Designing a minibinder for an archaeal HTH arsR-type protein

The target is an HTH arsR-type domain-containing protein from Archaea.

Target sequence: MEELNLLERHLKILKLLEREGSMGIMRISQITEIPPHRVRYSLRVLETEGMITATPEGAKIIGNLNEFYKNLKEKIEETSVRLEEIKKLLDSSK

Starting binder sequence: MTEEEIEEVEEIIRWYWYTNGGLSEEEALEFVIEDAAELFPDFDYEEDAEVLRRLVSEFYARNRQ

Here is the predicted structure of the unmutated complex.
């Protein structure tokens, strides 16, 4: 699912920046194996959400990581519940 | 290119400039062209690429020092 792939990509990049600090697109791309234009897209989305900003040293986290992770965990739980419902629907079709 | 498209391209260039220390102007231009071609359905590789080259060059000159 494209939404889950995008969420996973954003999380990978945030985790890398949290661990390493400021980092440029090409180095993020090399470490994560995500193509550079995909990294740029994710960084732009994260910047729009207020989580990161561009600096001369690379992308840098400026947002509230705890709040972001909390919201992400809630979205994951909701998705899991929906997946169970879909599975039950599949099993109930006779 | 429209003023809205130019503004969007300048944000793209800013990201390649700030987050790719060591990336040459020509390398940045290649990525900017790829991004614009994906974003703008009427993108013309001959006419619009010249606009992008100019925007990238002006950005790099403005920020080099």
């Amino acid at each position: 699912m494209e939404e889950l792939n995008l969420l996973e990509r954003h999380l990978k990049i945030l985790k890398l920046l949290e661990r390493e600090g400021s980092m440029g697109i090409m180095r993020i791309s090399q470490i994560t194996e995500i193509p550079p234009h995909r990294v740029r897209y994710s960084l732009r989305v994260l910047e729009t959400e207020g989580m990161i900003t561009a600096t001369p040293e690379g992308a840098k986290i400026i947002g509230n990581l705890n709040e972001f992770y909390k919201n992400l965990k809630e979205k994951i739980e909701e998705t899991s519940v929906r997946l169970e419902e879909i599975k039950k629907l599949l099993d109930s079709s006779k | 290119m429209t003023e809205e498209e130019i503004e969007e391209v300048e944000e793209i260039i800013r990201w390649y400039w700030y987050t790719n220390g060591g990336l040459s102007e020509e390398e940045a231009l290649e990525f900017v062209i790829e991004d614009a071609a994906e974003l703008f359905p009427d993108f013309d590789y001959e006419e619009d690429a010249e606009v992008l080259r100019r925007l990238v060059s002006e950005f790099y000159a403005r920020n080099r020092q």

All structures and binding changes here come from computer predictions of the interface, and none has been measured.

How is a binder with Thr19 to His and Phe31 to Arg predicted to fare against the starting design? It fares worse. These positions lie in the binder's first and second helices, respectively. Neither design settles reliably on the target, so no contacts explain the difference. The starting design remains the parent sequence, the best so far, on which each trial builds.

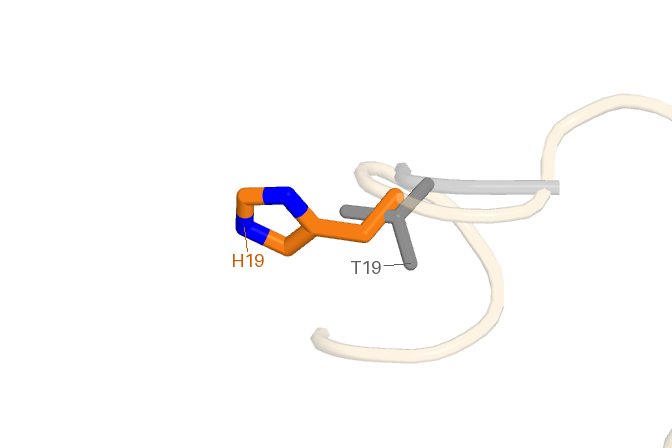
Thr19 to His, with the old binder overlaid on the new pose and no target residue near enough to draw; close-ups show old side chains gray, new ones orange and target residues blue. Throughout, dashed lines are the polar contacts of just the one model drawn; the text counts only contacts that most of the models share.

Suppose the binder takes Trp15 to Asp, Thr19 to Phe, Asn20 to Gln and Glu38 to Ala. Would that be an upgrade for predicted binding? Yes, and all four carry forward. A defined interface appears along the first helix. Asp15 forms salt bridges with the target's Arg40 and Arg44. Phe19 nestles against target Ile25, Leu43, Glu47, Ile52, Ala54 and Ala59, and hydrogen-bonds to Ile25 backbone to backbone. Gln20 grazes target Gly24 and Ile25, while Ala38, in the second helix, makes no lasting contact. An acid beside arginines and a ring in a mostly nonpolar patch are plausible reasons, though no single mutation can claim the gain.

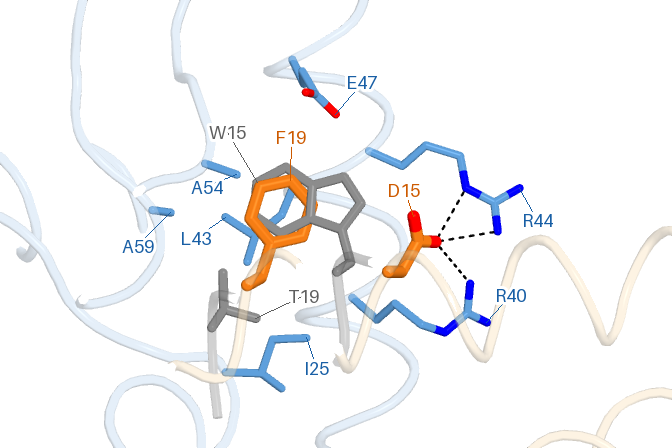
Thr19 to Phe and Trp15 to Asp, with target Ile25, Arg40, Leu43, Arg44, Glu47, Ala54 and Ala59.

How does a variant with Asp15 to Pro and Gln20 to Gly stack up against the parent sequence on predicted binding? It falls behind and is dropped. The complex is no longer placed with confidence. Proline cannot replace Asp15's salt bridges to target Arg40 and Arg44, and both new residues tend to destabilize helices, so lost charge or a loosened first helix could be responsible.

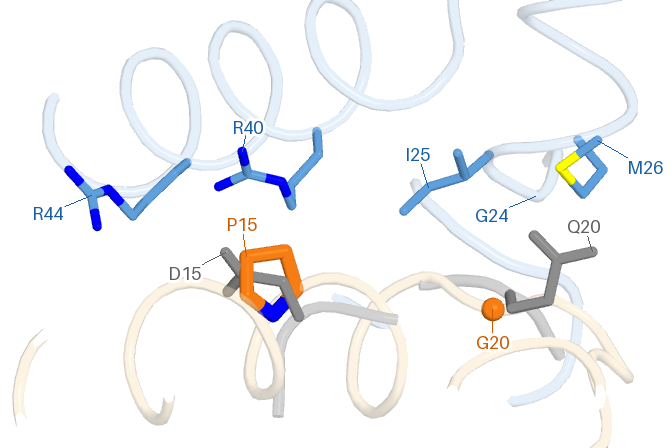
Asp15 to Pro and Gln20 to Gly, with target Gly24, Ile25, Met26, Arg40 and Arg44.

Would Glu11 to Lys, Ile12 to Lys, Asp35 to Tyr and Leu39 to Glu change how the binder is expected to bind? Yes, it is predicted to bind far more weakly, and the parent sequence stays. No dependable pose remains. Previously, Glu11 paired with target Arg44, Ile12 rested on target Arg40, and the second helix's Asp35 paired with that same Arg40 while touching target His37. Leu39 had no stable contact. Removing two acids and adding two lysines near these arginines probably replaces attraction with repulsion.

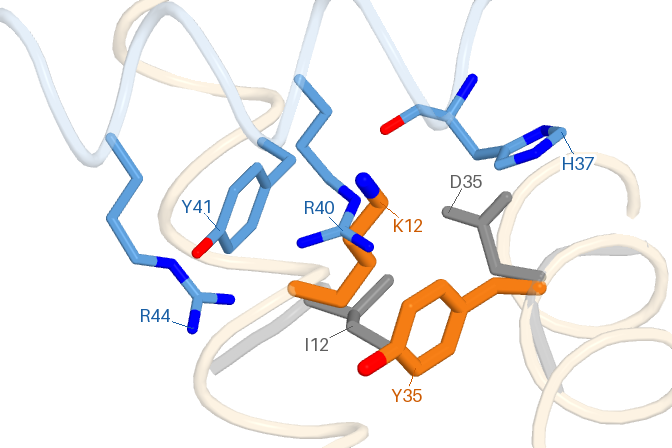
Ile12 to Lys and Asp35 to Tyr, overlaid on the earlier pose, with target His37, Arg40, Tyr41 and Arg44.

In which direction do Glu10 to Arg and Phe31 to Leu shift predicted affinity? Upward, and both join the parent sequence. Position 10, in the first helix, stays clear of the target, and Leu31 lies against target Met26 as Phe31 did. Asp15 gains packing against target Arg44, while Glu11's salt bridge to that arginine and Phe19's backbone hydrogen bond disappear. These mixed changes do not clearly explain the gain.

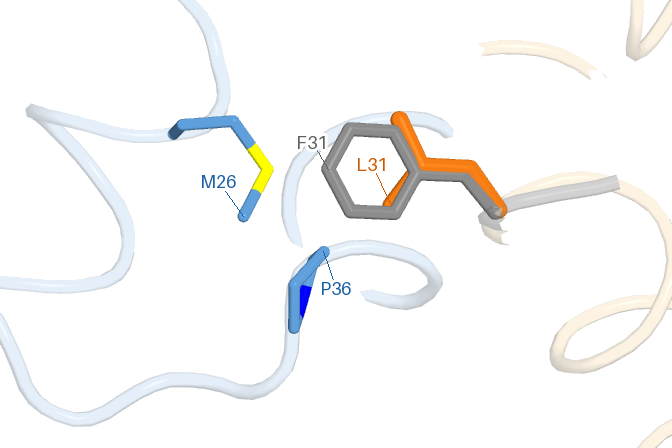
Phe31 to Leu, with target Met26 and Pro36.

How is the variant with Glu11 to Tyr and Gln20 to Trp expected to fare? Far worse, so neither mutation is kept. Its placement on the target becomes uncertain. In the parent sequence, Glu11 only brushes target Arg44, but Gln20 now sits against target Gly24 and Met26 and hydrogen-bonds to the backbone of Ile25 and Met26. A bulky indole probably cannot reproduce that amide's fit, although Tyr11 may also contribute.

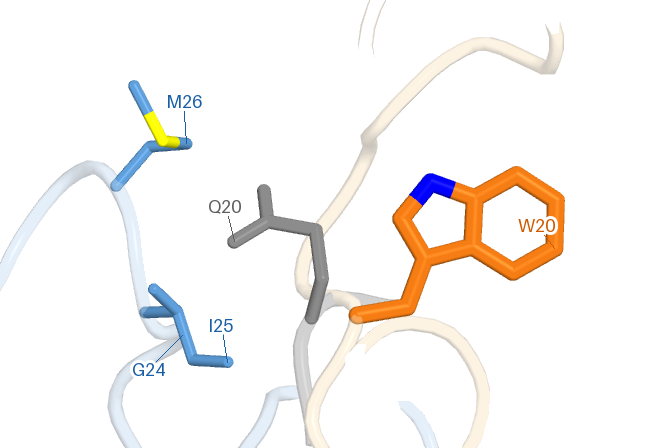
Gln20 to Trp, with target Gly24, Ile25 and Met26.

Suppose Tyr16 to Phe and Phe19 to Leu are swapped in. Would predicted binding improve? No, this is a downgrade, and the parent sequence stands. Phe16 keeps the first-helix tyrosine's contacts with target Ile25 and Arg40. Leu19 still reaches target Ile25, Leu43 and Ala54, but no longer Glu47 or Ile52, suggesting that it underfills the patch. Binder Glu8 also loses its salt bridge to target Arg44, and binder Tyr18 its packing on target Ala54.

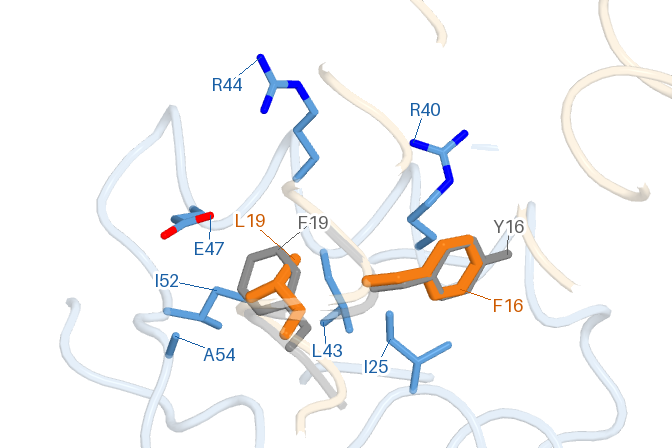
Phe19 to Leu and Tyr16 to Phe, with target Ile25, Arg40, Leu43, Arg44, Glu47, Ile52 and Ala54.

Where do Glu8 to Tyr, Glu11 to Leu, Phe19 to Leu and Leu31 to Met leave the binder on predicted binding? Behind the parent sequence, which is retained. Tyr8 trades a salt bridge with target Arg44 for glancing contacts. Leu11 leans on that arginine, and Met31 maintains contact with target Met26. Leu19 covers only target Ile25 and Leu43, again hinting that leucine is too small, though the lost charges could matter too.

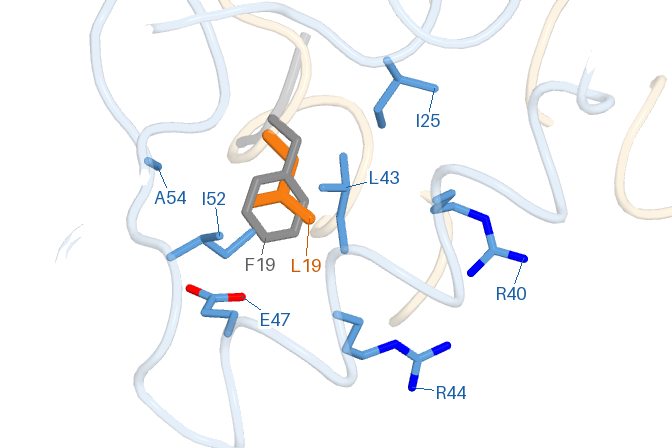
Phe19 to Leu, with target Ile25, Arg40, Leu43, Arg44, Glu47, Ile52 and Ala54.

Would Gly22 to Gln and Leu39 to Asn make any difference to modelled binding? Yes, it becomes stronger, and both mutations carry forward. Position 22, in the loop after the first helix, has no persistent target contact either way. Position 39, in the second helix, only skims target Arg40 before and after. The contacts leave this improvement unexplained.

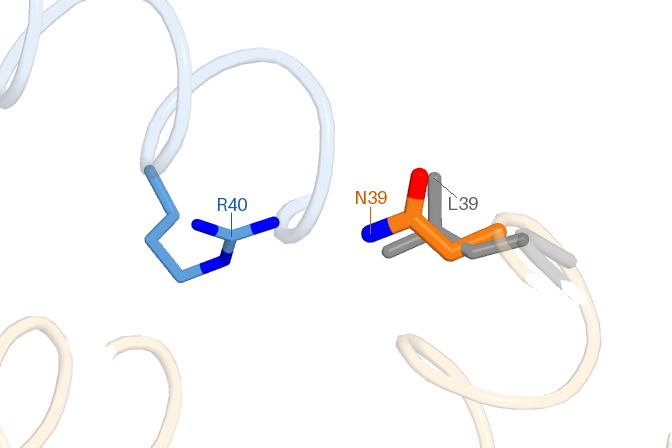
Leu39 to Asn, with target Arg40.

Which way is Tyr18 to Ala expected to move affinity? Upward, and Ala18 enters the parent sequence. The tyrosine, in the first helix, hydrogen-bonded to target Glu47 and pressed against Glu47 and Ala54. Alanine merely grazes target Ala54 and Thr55, but neighboring Phe19 gains contact with target Ala59. This mutation comes alone, so the gain is its own. Perhaps the smaller, helix-friendly residue lets Phe19 seat more fully, outweighing the lost hydrogen bond.

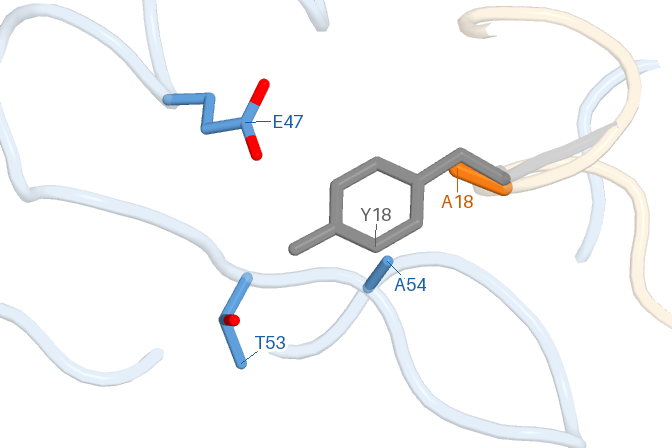
Tyr18 to Ala, with target Glu47, Thr53 and Ala54.

How does a binder with Phe19 to Asp and Gln20 to Asp fare in the predictions? Far worse, and it is set aside. Asp19 touches target Gly24 and Ile25 and hydrogen-bonds to the Ile25 backbone, but abandons the rest of phenylalanine's patch. Asp20 loses glutamine's hydrogen bonds to the target backbone. The pose shifts, breaking salt bridges from binder Glu8 to target Arg44 and binder Arg14 to target Glu47. Short, charged side chains seem poorly suited to anchoring this end of the helix.

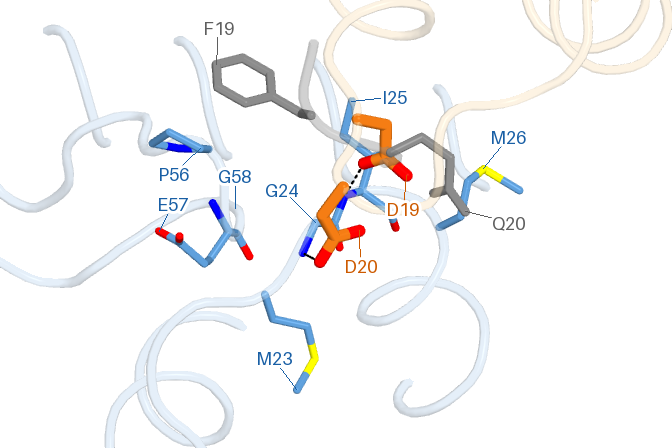
Phe19 to Asp and Gln20 to Asp, with the old binder overlaid on the new pose, near target Gly24, Ile25, Met26, Pro56 and Glu57.

Suppose the mutations are Glu11 to Leu, Ile12 to Val, Gln20 to Phe and Leu31 to Ile. Is that a predicted upgrade? No, it is a large downgrade, and none is adopted. Leu11 and Val12 rest on target Arg44 and Arg40, respectively. Phe20 still meets target Met26, but its ring cannot make glutamine's hydrogen bonds to the target backbone. Ile31 loses hold of Met26, and binder Asp35 loses packing against target Arg40. Weakened contact around Met26 is a plausible cause.

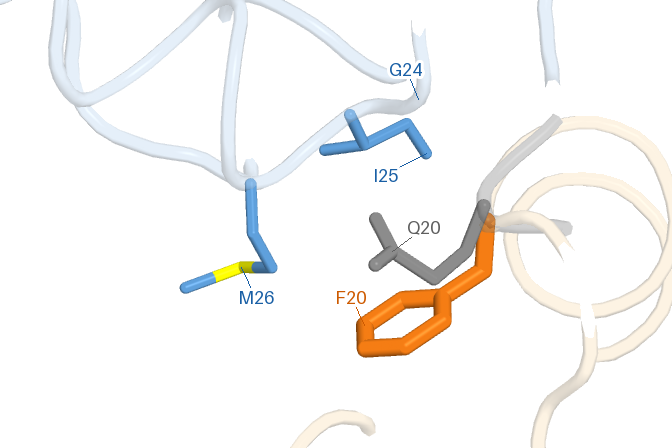
Gln20 to Phe, with target Gly24, Ile25 and Met26.

How does the combination of Tyr16 to His and Phe19 to Arg stack up on computed binding? Far behind the parent sequence, which stays in place. No convincing pose emerges. Both original rings lay against target Ile25, with Tyr16 also covering target Arg40. Histidine is smaller and more polar, and arginine would bring charge into a largely nonpolar patch, so either could undermine the interface.

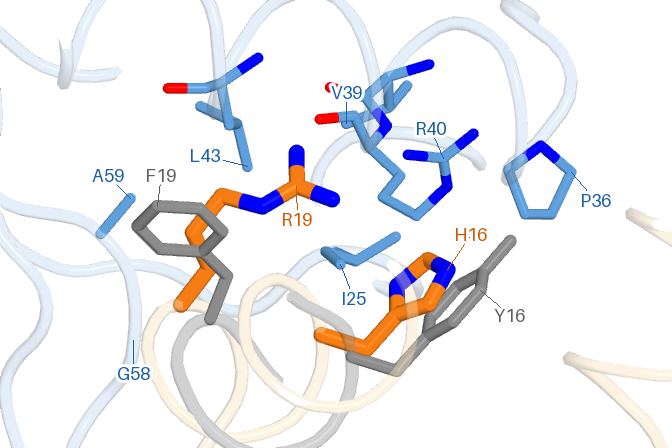
Phe19 to Arg and Tyr16 to His, overlaid on the earlier pose, with target Ile25, Pro36, Val39, Arg40, Leu43 and Ala59.

Would Trp17 to Phe and Ile33 to Val leave the binder binding any differently? No, predicted binding is essentially the same, and the parent sequence is kept. These positions, in the first and second helices, make no sustained target contact before or after. Conservative swaps away from the interface appear to be tolerated here.

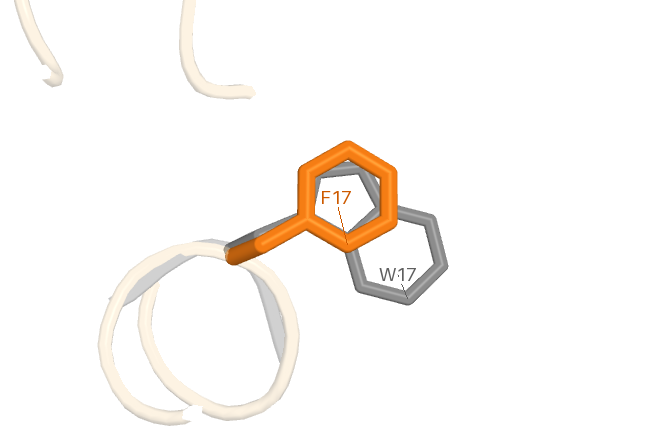
Trp17 to Phe, with no target residue close enough to draw.

In which direction are Glu11 to His and Gln20 to Leu predicted to shift affinity? Sharply downward, so both are discarded. His11 brushes target Arg44 much as glutamate did, though without the negative charge. Leu20 nestles against target Ile25 and Met26 but cannot hydrogen-bond to their backbone. Nonpolar contact seems a poor substitute for glutamine's amide, although the two mutations' effects cannot be separated.

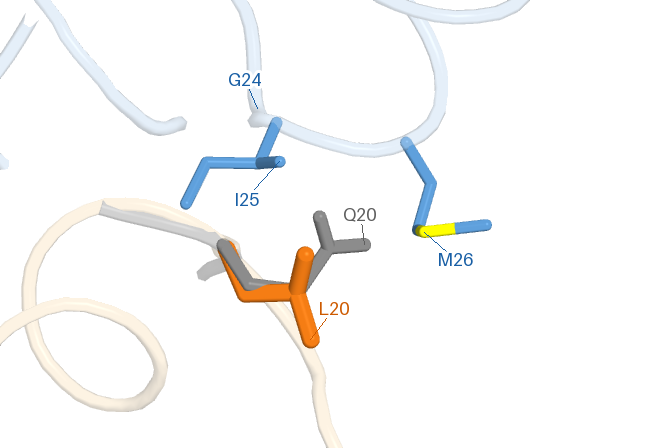
Gln20 to Leu, with target Gly24, Ile25 and Met26.

How is a variant with Asp15 to Tyr and Phe19 to Tyr expected to fare? Worse, leaving the parent sequence unchanged. Tyr19 keeps phenylalanine's contacts, reaches target Thr53, and adds hydrogen bonds to target Glu47 and the Ala54 backbone. Tyr15 also bonds to Glu47 and lies against target Arg40 and Arg44, but gives up the salt bridges to both. The lost charge pairing, or the cost of burying a hydroxyl, may outweigh the added contacts.

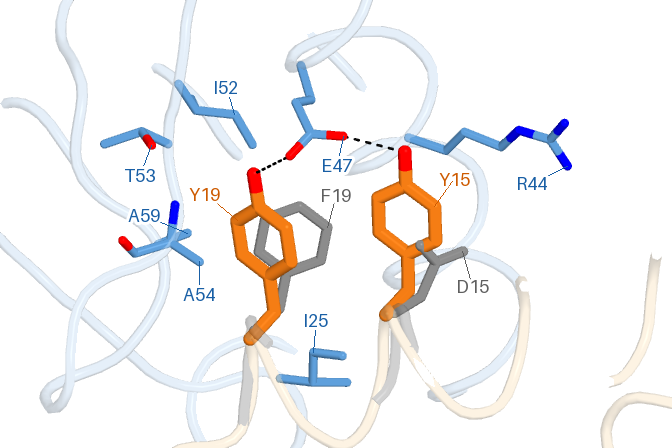
Phe19 to Tyr and Asp15 to Tyr, with target Ile25, Arg44, Glu47, Ile52, Thr53, Ala54 and Ala59.

Suppose the binder takes Tyr16 to Phe and Ala18 to Gly. Would that be an upgrade for modelled binding? No, it is a downgrade, and neither is kept. Both positions retain their target contacts. However, binder Phe19 gains target Arg44 while losing target Ala59, and binder Arg14 loses its salt bridge to target Glu47. Glycine may loosen the helix, but Phe16 has now appeared in two poorer variants, so the missing hydroxyl may matter too.

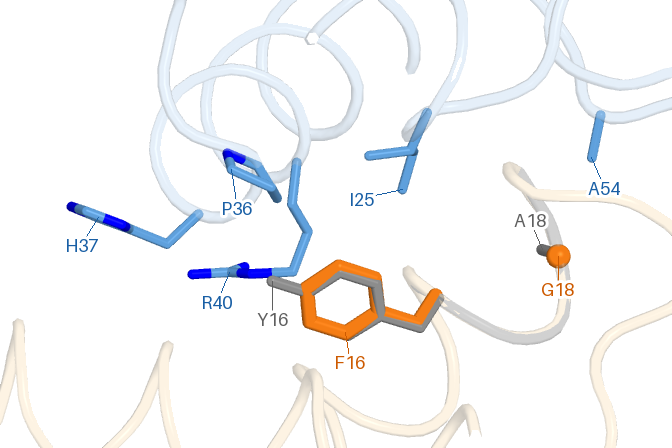
Tyr16 to Phe and Ala18 to Gly, with target Ile25, Pro36, His37, Arg40 and Ala54.

The best design overall carries Glu10 to Arg, Trp15 to Asp, Tyr18 to Ala, Thr19 to Phe, Asn20 to Gln, Gly22 to Gln, Phe31 to Leu, Glu38 to Ala and Leu39 to Asn. It is predicted to bind far better than the start, through a confidently modelled interface.

Final binder sequence: MTEEEIEEVREIIRDYWAFQGQLSEEEALELVIEDAAANFPDFDYEEDAEVLRRLVSEFYARNRQ

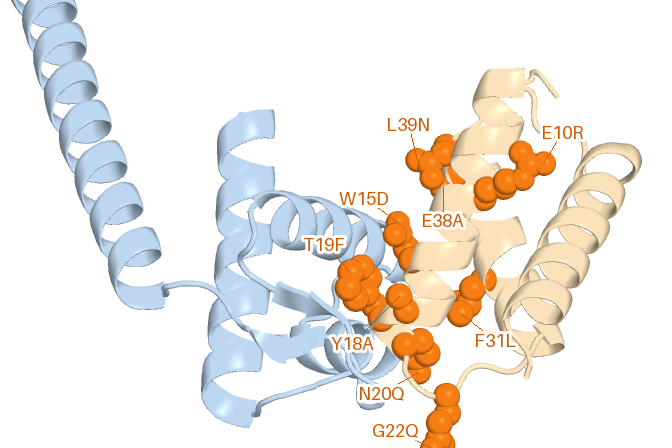
The final complex, with the target pale blue, the binder pale orange and side chains that differ from the start as orange spheres.

For this target, the predictions favor a binder whose first helix carries most of the interface. Phe19 supplies a nonpolar ring for the patch around target Ile25, Leu43, Ile52, Ala54 and Ala59, with Tyr16 alongside and a small alanine at position 18. Gln20 offers an amide to the backbone of target Ile25 and Met26, while Leu31 gives Met26 a nonpolar partner. Acidic Glu8, Asp15 and Asp35 pair with the target's Arg40 and Arg44, and binder Arg14 pairs with target Glu47. Binder Ile12 adds packing against target Arg40, and binder Ala38 against target His37.

The predictions disfavor lysines or lost acids near the target's arginines, smaller or charged residues at position 19, replacements for Gln20, and proline or glycine in the contacting helix. Most of these were tried in combination, so they are trends rather than isolated effects. Extra contacts alone do not guarantee better predicted binding.